Target, a pyridine nucleotide-disulphide oxidoreductase dimerisation domain-containing protein from Alphaproteobacteria: MRKKKKFNYYNIPTAVFSYPNYAFVGFSEHEAKKKFTQVEVFKSTFTPLKYSMSKIKSKVFIKLIVSGKQQKIRGIHYIGENAAEIIQGFSVAVVNGLTKKQLDRTLGIHPTSAEEIVTLKNKQY

Starting minibinder, 75 residues: MSLAEVARRFRASERYRALRRQFAANPRLREGARDLYDTLGPAELRRLARAFKDEGGDLALAENAIFVIDFIREQ

This is the structural model for those sequences.
């Protein structure tokens, strides 16, 4: 009997809160460390440029999880305005198995908060 | 309004009950909440909630931080 094609629940882009947004696609850090070797986590917290000169203190948090020598992207987590829309777009990268090198080749749209995802370089945990 | 009073009102609200039902029904949401809690910790989540509330921040973000702390501590 041929195995049924398994539904990959890890690739479901998920919006945790609709306002303020928290969304992610792929593995959590805990899940990735259980399943893969050489797991690396990149993190950034920052204030969006549109709020940098205002009383509003909204922040963005980004976490990128990679594994193995090729740094295959295993998960992307985003907290901040437009998180679900941003993660919907980046879910293509996770579902299709992009590496961090391929992600980092992507030019960011300046000024956006989402460009930080393709500029997370030299951060280690 | 104090963060303690925000938490008290939020915990009594329909939004809080709806979030609990939503997270109970969806394993990906539960994993997201766990990952957020493990990444930031309760102290940082409280700092974010206070900063957003006290400095004209988003009340919903403060409420979401409170929810994550409550939900994960009950697991």
């Amino acid at each position: 009997m041929r195995k049924k094609k398994k539904f990959n629940y890890y690739n479901i882009p998920t919006a945790v809160f609709s306002y303020p947004n928290y969304a992610f696609v792929g593995f959590s850090e805990h899940e990735a460390k259980k399943k893969f070797t050489q797991v690396e986590v990149f993190k950034s917290t920052f204030t969006p440029l549109k709020y940098s000169m205002s009383k509003i203190k909204s922040k963005v948090f980004i976490k990128l999880i990679v594994s193995g020598k090729q740094q295959k992207i295993r998960g992307i987590h985003y907290i901040g305005e437009n998180a679900a829309e941003i993660i919907q777009g980046f879910s293509v990268a996770v579902v299709n198995g992009l590496t961090k090198k391929q992600l980092d080749r992507t030019l960011g749209i300046h000024p956006t908060s989402a460009e930080e995802i393709v500029t997370l370089k030299n951060k280690q945990y | 309004m104090s963060l303690a009073e925000v938490a008290r009102r939020f915990r009594a609200s329909e939004r809080y009950r709806a979030l609990r039902r939503q997270f109970a029904a969806n394993p990906r949401l539960r994993e997201g909440a766990r990952d957020l809690y493990d990444t930031l910790g309760p102290a940082e989540l409280r700092r974010l909630a206070r900063a957003f509330k006290d400095e004209g921040g988003d009340l919903a973000l403060a409420e979401n931080a409170i929810f994550v702390i409550d939900f994960i501590r009950e697991q």

The site spans target strands carrying Val16, Tyr22, Phe61, Lys63 and Ile79, loops around Tyr19, Ser28 and Lys57, and helical residues such as Tyr10 and Glu31. All structures and binding outcomes here come from computation, and none has been measured. Each variant is built on the template, the best design so far, and compared with it.

## Binder position 61

What does L61A do in a binder loop?

It is predicted to be neutral, so the template stays. Leu61 has no stable contact, whereas Ala61 touches target Tyr19. Meanwhile binder Ala60 leaves Tyr19, and binder Leu19 and Phe67 leave target Phe17, so gains and losses may cancel.

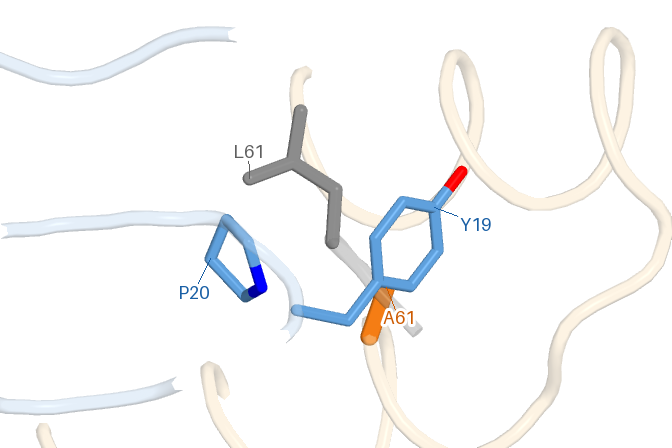
L61A beside target Tyr19 and Pro20, with the old side chain gray, the new one orange and target residues blue. The close-ups each come from a single predicted structure, whose polar contacts are dashed; a bond that most other predictions lack is treated as absent in the text.

## Binder position 31

How does E31F in helix 3 fare?

The variant is predicted to bind more weakly and is dropped. Binder Glu31 hydrogen-bonds to target Ser28 while lying near the like-charged target Glu31. Phenylalanine removes that charge but cannot make the bond, which may matter more. The model cannot place this variant reliably.

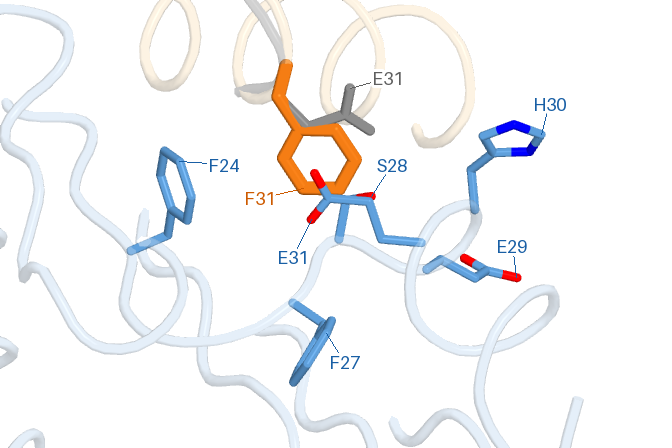
E31F overlaid on the template's pose, near target Ser28, His30 and Glu31.

## Binder positions 23, 31 and 36

What follows from combining F23I, E31D and L36M?

Binding becomes less likely, by the model, and the template stands. Binder Phe23 normally rests against target Val16 and Phe17, and Leu36 against target Tyr22 and Ile79. Both side chains change shape, while the shorter Asp31 may fall short of target Ser28. The new arrangement is uncertain, and no single substitution can be blamed.

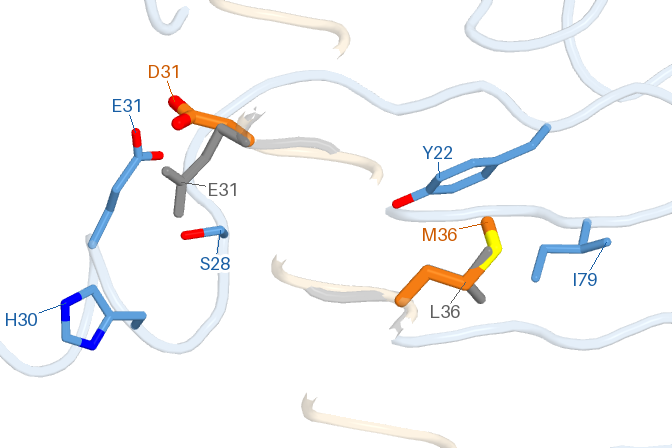
E31D and L36M overlaid on the template's pose, near target Tyr22, Ser28 and Ile79.

## Binder position 64

What happens with N64F in helix 5?

It is predicted to be strongly beneficial and becomes the template. Asn64 lies against target Phe17, whereas Phe64 meets target Val16 and Tyr22, a nonpolar patch that probably suits a ring better than an amide. The binder also shifts: its Leu19 and Phe67 leave Phe17, and its Arg15 and Leu19 reach target Tyr19.

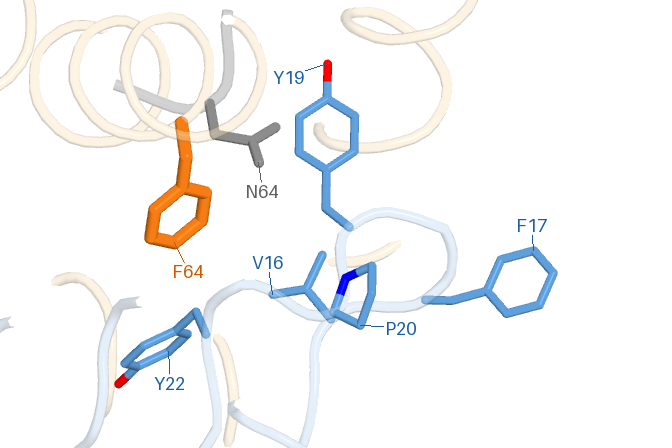
N64F among target Val16, Phe17, Tyr19, Pro20 and Tyr22.

## Binder positions 55, 61 and 65

How do E55S, L61S and A65L act together?

This variant is predicted to bind more tightly, and all three substitutions carry forward. In the loops, Glu55 simply leans on target Lys57, while Ser55 adds hydrogen bonds to its backbone. Leu61 touches target Lys59, while Ser61 only grazes target Tyr19 and Pro20. In helix 5, Leu65 brushes target Ile79 where alanine had no lasting contact.

Binder Ala51 and Phe52 also gain contacts, though binder Arg15 loses its bond to Tyr19. Small serines may let the loops settle closer, but the credit cannot be divided.

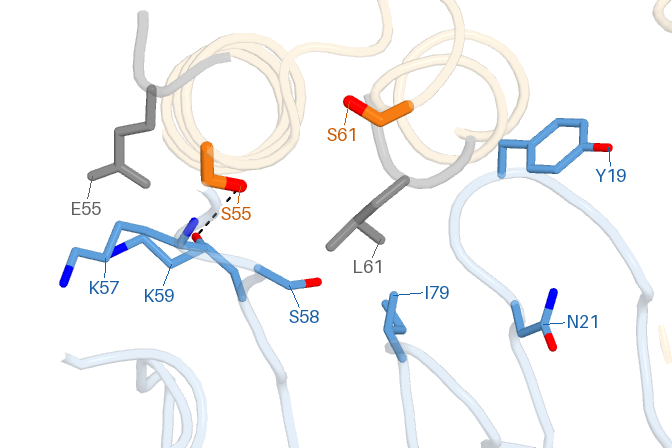
E55S and L61S near target Tyr19, Lys57, Ser58 and Lys59.

## Binder position 36

What is the effect of L36R in helix 3?

It is predicted to be strongly deleterious and is not kept. Leu36 sits among target Tyr22, Phe61 and Ile79. A charged side chain would likely be costly to bury in this hydrophobic pocket, and no dependable pose emerges.

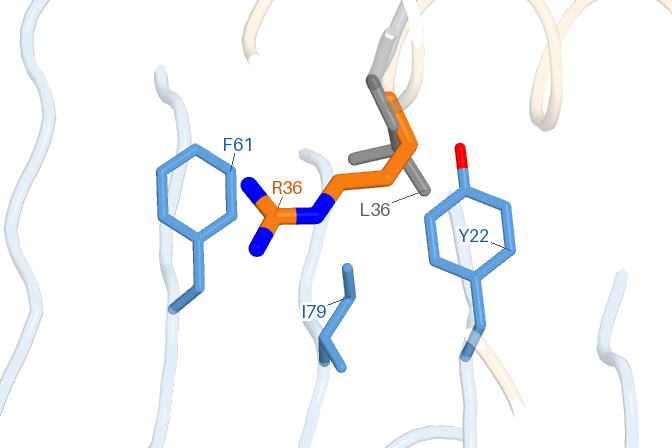
L36R with target Tyr22, Phe61 and Ile79.

## Binder position 56

Where does the loop substitution G56V lead?

Predicted binding is essentially unchanged, and Gly56 stays. Valine turns a glancing contact with target Ile56 into a fuller one, and binder Phe64 and Leu65 gain contacts too. However, binder Ser55 loses its backbone-to-backbone bond with target Lys57, perhaps offsetting them.

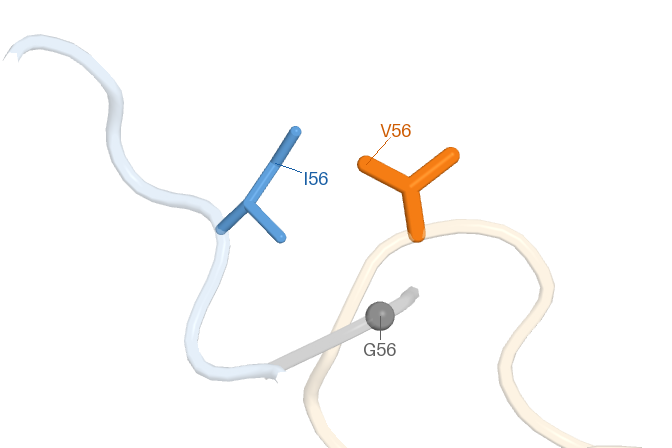
G56V beside target Ile56.

## Binder positions 23, 28 and 31

What comes of F23Y, R28M and E31Q together?

The variant is much less likely to bind, by the model, and is set aside. Binder Arg28 lies along target Tyr9, Tyr10 and Phe24, hydrogen-bonds to the backbone of target Gly26 and forms a salt bridge with target Glu31. Methionine cannot supply those polar links. Tyr23 adds a hydroxyl to the ring that meets target Val16, and Gln31 removes a charge. With no trustworthy pose, their shares are unclear.

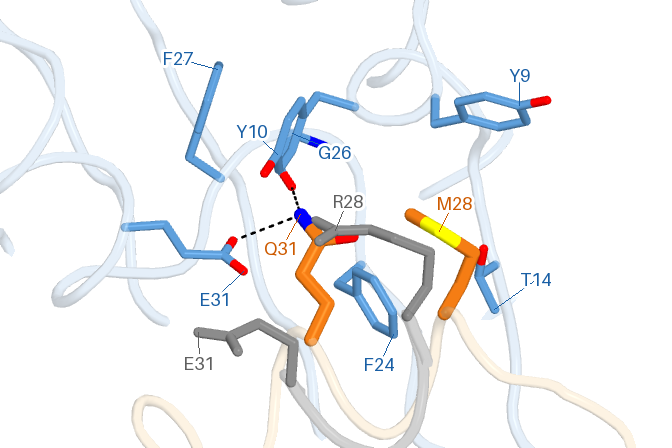
R28M and E31Q near target Tyr10, Phe24, Gly26 and Glu31.

## Binder position 31

What does E31Q do alone?

The model predicts much weaker binding, so glutamate stays. This substitution could by itself account for the previous result. Glutamine removes the like-charge pairing with target Glu31 and could in principle still bond to target Ser28, so the contacts do not explain the loss, and the variant's placement is unsure. Together with E31F, it suggests that the carboxylate itself matters.

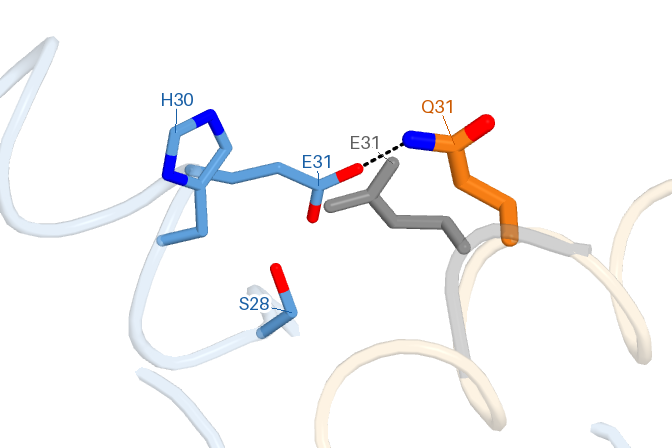
E31Q near target Ser28, His30 and Glu31.

## Binder positions 28, 39 and 56

How does the set R28W, T39Q and G56M perform?

It is predicted to be highly deleterious and is discarded. Tryptophan cannot reproduce binder Arg28's salt bridge, the longer Gln39 may disturb the hydrogen bond from Thr39 to target Lys63, and Met56 adds bulk near target Ile56. Any of these could contribute, as the model settles on no clear arrangement.

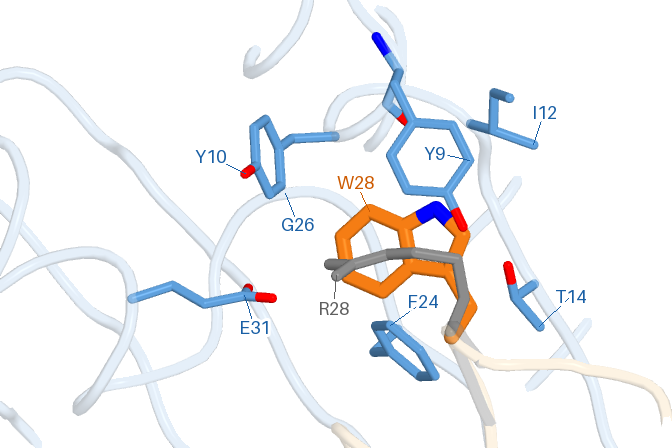
R28W overlaid on the template's pose, near target Tyr9, Tyr10, Phe24 and Glu31.

## Binder positions 28, 36 and 52

What happens when R28A, L36F and F52Y are combined?

Binding is predicted to be much weaker, and the template is retained. The binder shifts. Its Ala28 touches target Phe24 and makes a backbone bond to target Tyr22, but arginine's salt bridge is gone. Phe36 keeps only target Ile79 from leucine's pocket. In helix 4, Tyr52 loses phenylalanine's hold on target Pro20, Lys59 and Ile79. Binder Glu31 also loses its bond to target Ser28, so the cause may be spread widely.

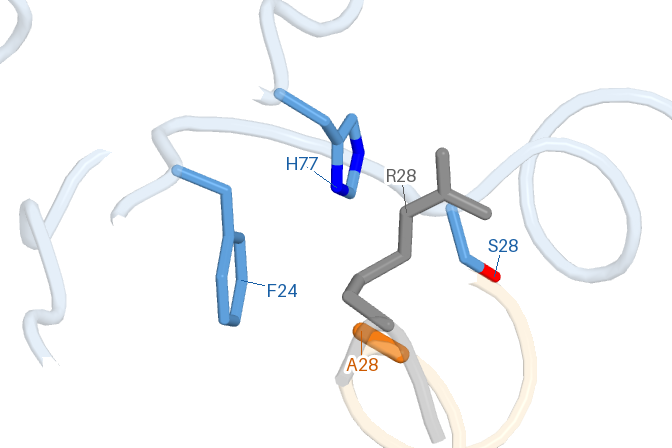
R28A, with the old binder overlaid on the new pose, near target Phe24, Ser28 and His77.

## Binder position 35

What does D35L change in helix 3?

The variant is far less likely to bind, by the model, and is not carried forward. Binder Asp35 forms a salt bridge with target Lys63 and a hydrogen bond to the backbone of target Glu29. Leucine can make neither, probably leaving those polar groups unpartnered, and its position cannot be modelled with confidence.

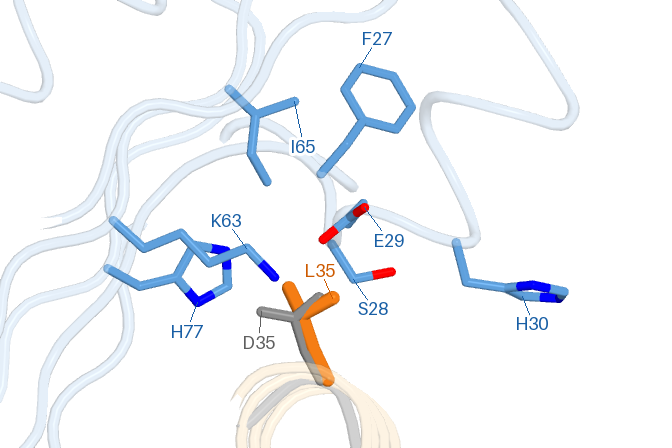
D35L overlaid on the template's pose, near target Glu29, Lys63 and His77.

## Binder position 63

How does E63D in helix 5 fare?

It is predicted to be strongly deleterious, so Glu63 remains. This residue meets target Tyr19 through a backbone-to-backbone hydrogen bond, which aspartate could also make, so the contacts offer no explanation. Aspartate's lower helix propensity might play a part, but there is no reliable pose to check.

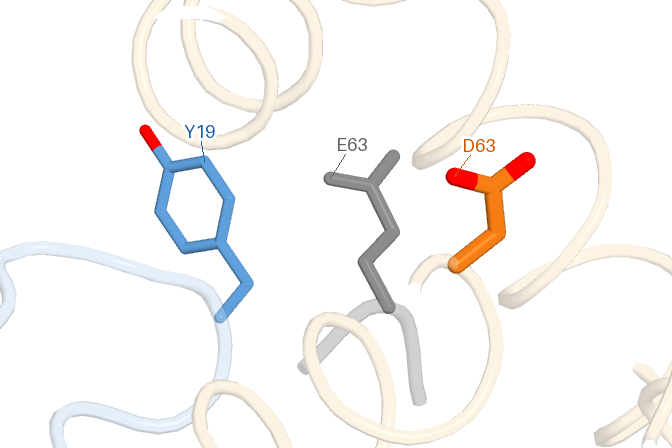
E63D overlaid on the template's pose, beside target Tyr19.

## Binder positions 23, 28 and 35

What results from F23I, R28F and D35L?

Far weaker binding is predicted, and the template holds. Binder Phe28 and Leu35 cannot form the salt bridges to target Glu31 and Lys63, and Ile23 replaces the ring against target Val16. The binder's placement is doubtful. D35L alone already causes a large predicted loss, so little can be learned about the other two.

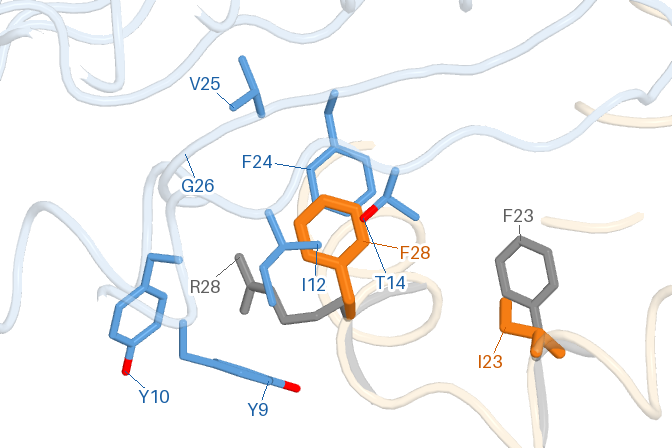
R28F and F23I overlaid on the template's pose, near target Tyr10, Thr14 and Phe24.

## Binder position 40

What does L40M do in helix 3?

It is predicted to be beneficial and joins the template. Both side chains lie against target Phe61, but flexible methionine may fit the ring better. Binder Asp35, Leu48 and Ser55 gain contact with target Lys63, Lys59 and Ser58 respectively, although Ser55 gives up a hydrogen bond to the backbone of target Lys57.

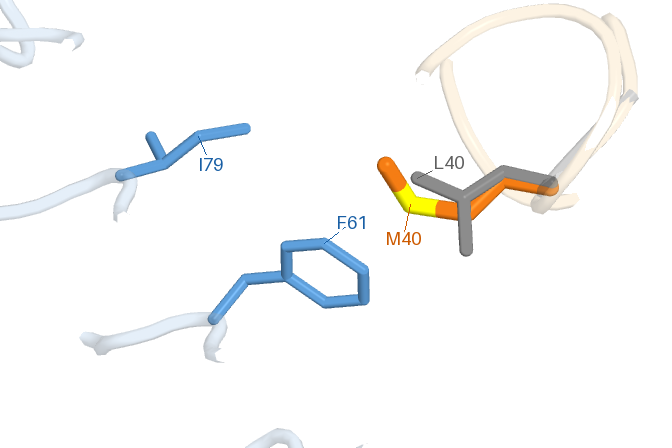
L40M with target Phe61 and Ile79.

## Binder position 36

What is the effect of L36F alone?

The variant is predicted to bind much more weakly, so leucine stays. Phe36 still touches target Phe61 and Ile79 but loses target Tyr22, and neighbouring binder Asp35 loses close contact with target Lys63 and His77. Given the L36R result too, the pocket seems to need both nonpolar character and leucine's compact shape.

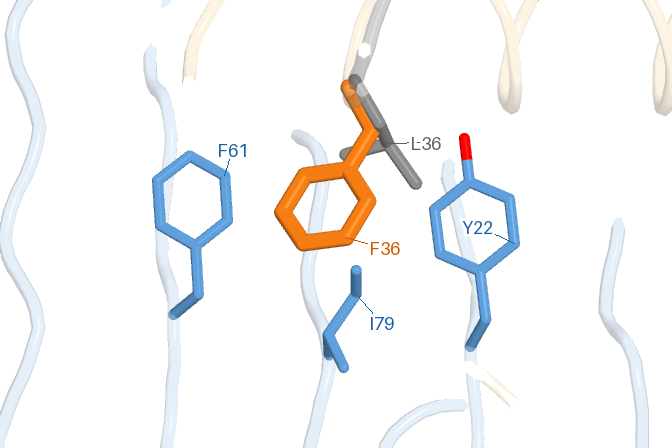
L36F with target Tyr22, Phe61 and Ile79.

## What the target wants

The best design carries L40M, E55S, L61S, N64F and A65L. It is predicted to bind far more tightly than the starting design, with a confidently modelled interface.

Its sequence: MSLAEVARRFRASERYRALRRQFAANPRLREGARDLYDTMGPAELRRLARAFKDSGGDLASAEFLIFVIDFIREQ

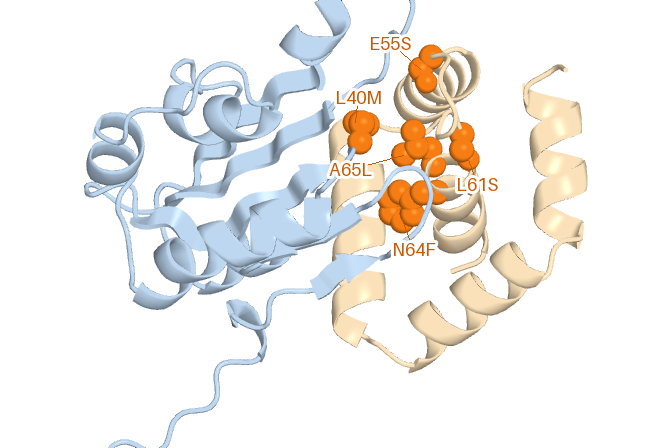
The final complex, with the target pale blue, the binder pale orange and side chains that differ from the start as orange spheres.

The predictions favor well-fitted nonpolar side chains on the binder: phenylalanine at 64 against target Val16, Pro20 and Tyr22, leucine at 36 among target Tyr22, Phe61 and Ile79, and methionine at 40 on target Phe61. Binder Phe23 and Phe52 extend this surface, though neither is tested alone.

They also favor keeping the polar face of helix 3: Glu31 for target Ser28, Asp35 for target Lys63 and the Glu29 backbone, and probably Arg28 for target Gly26 and Glu31, though it changes only in combinations. Binder Glu63 is best kept, and Ser55 and Ser61, favored as a set with Leu65, bond to the target's loop backbones at Lys57 and Tyr19.

The changes to avoid, by the model, are arginine or phenylalanine at 36, aspartate at 63, and neutral replacements at 31 or 35, even though both of those acids sit near a like charge.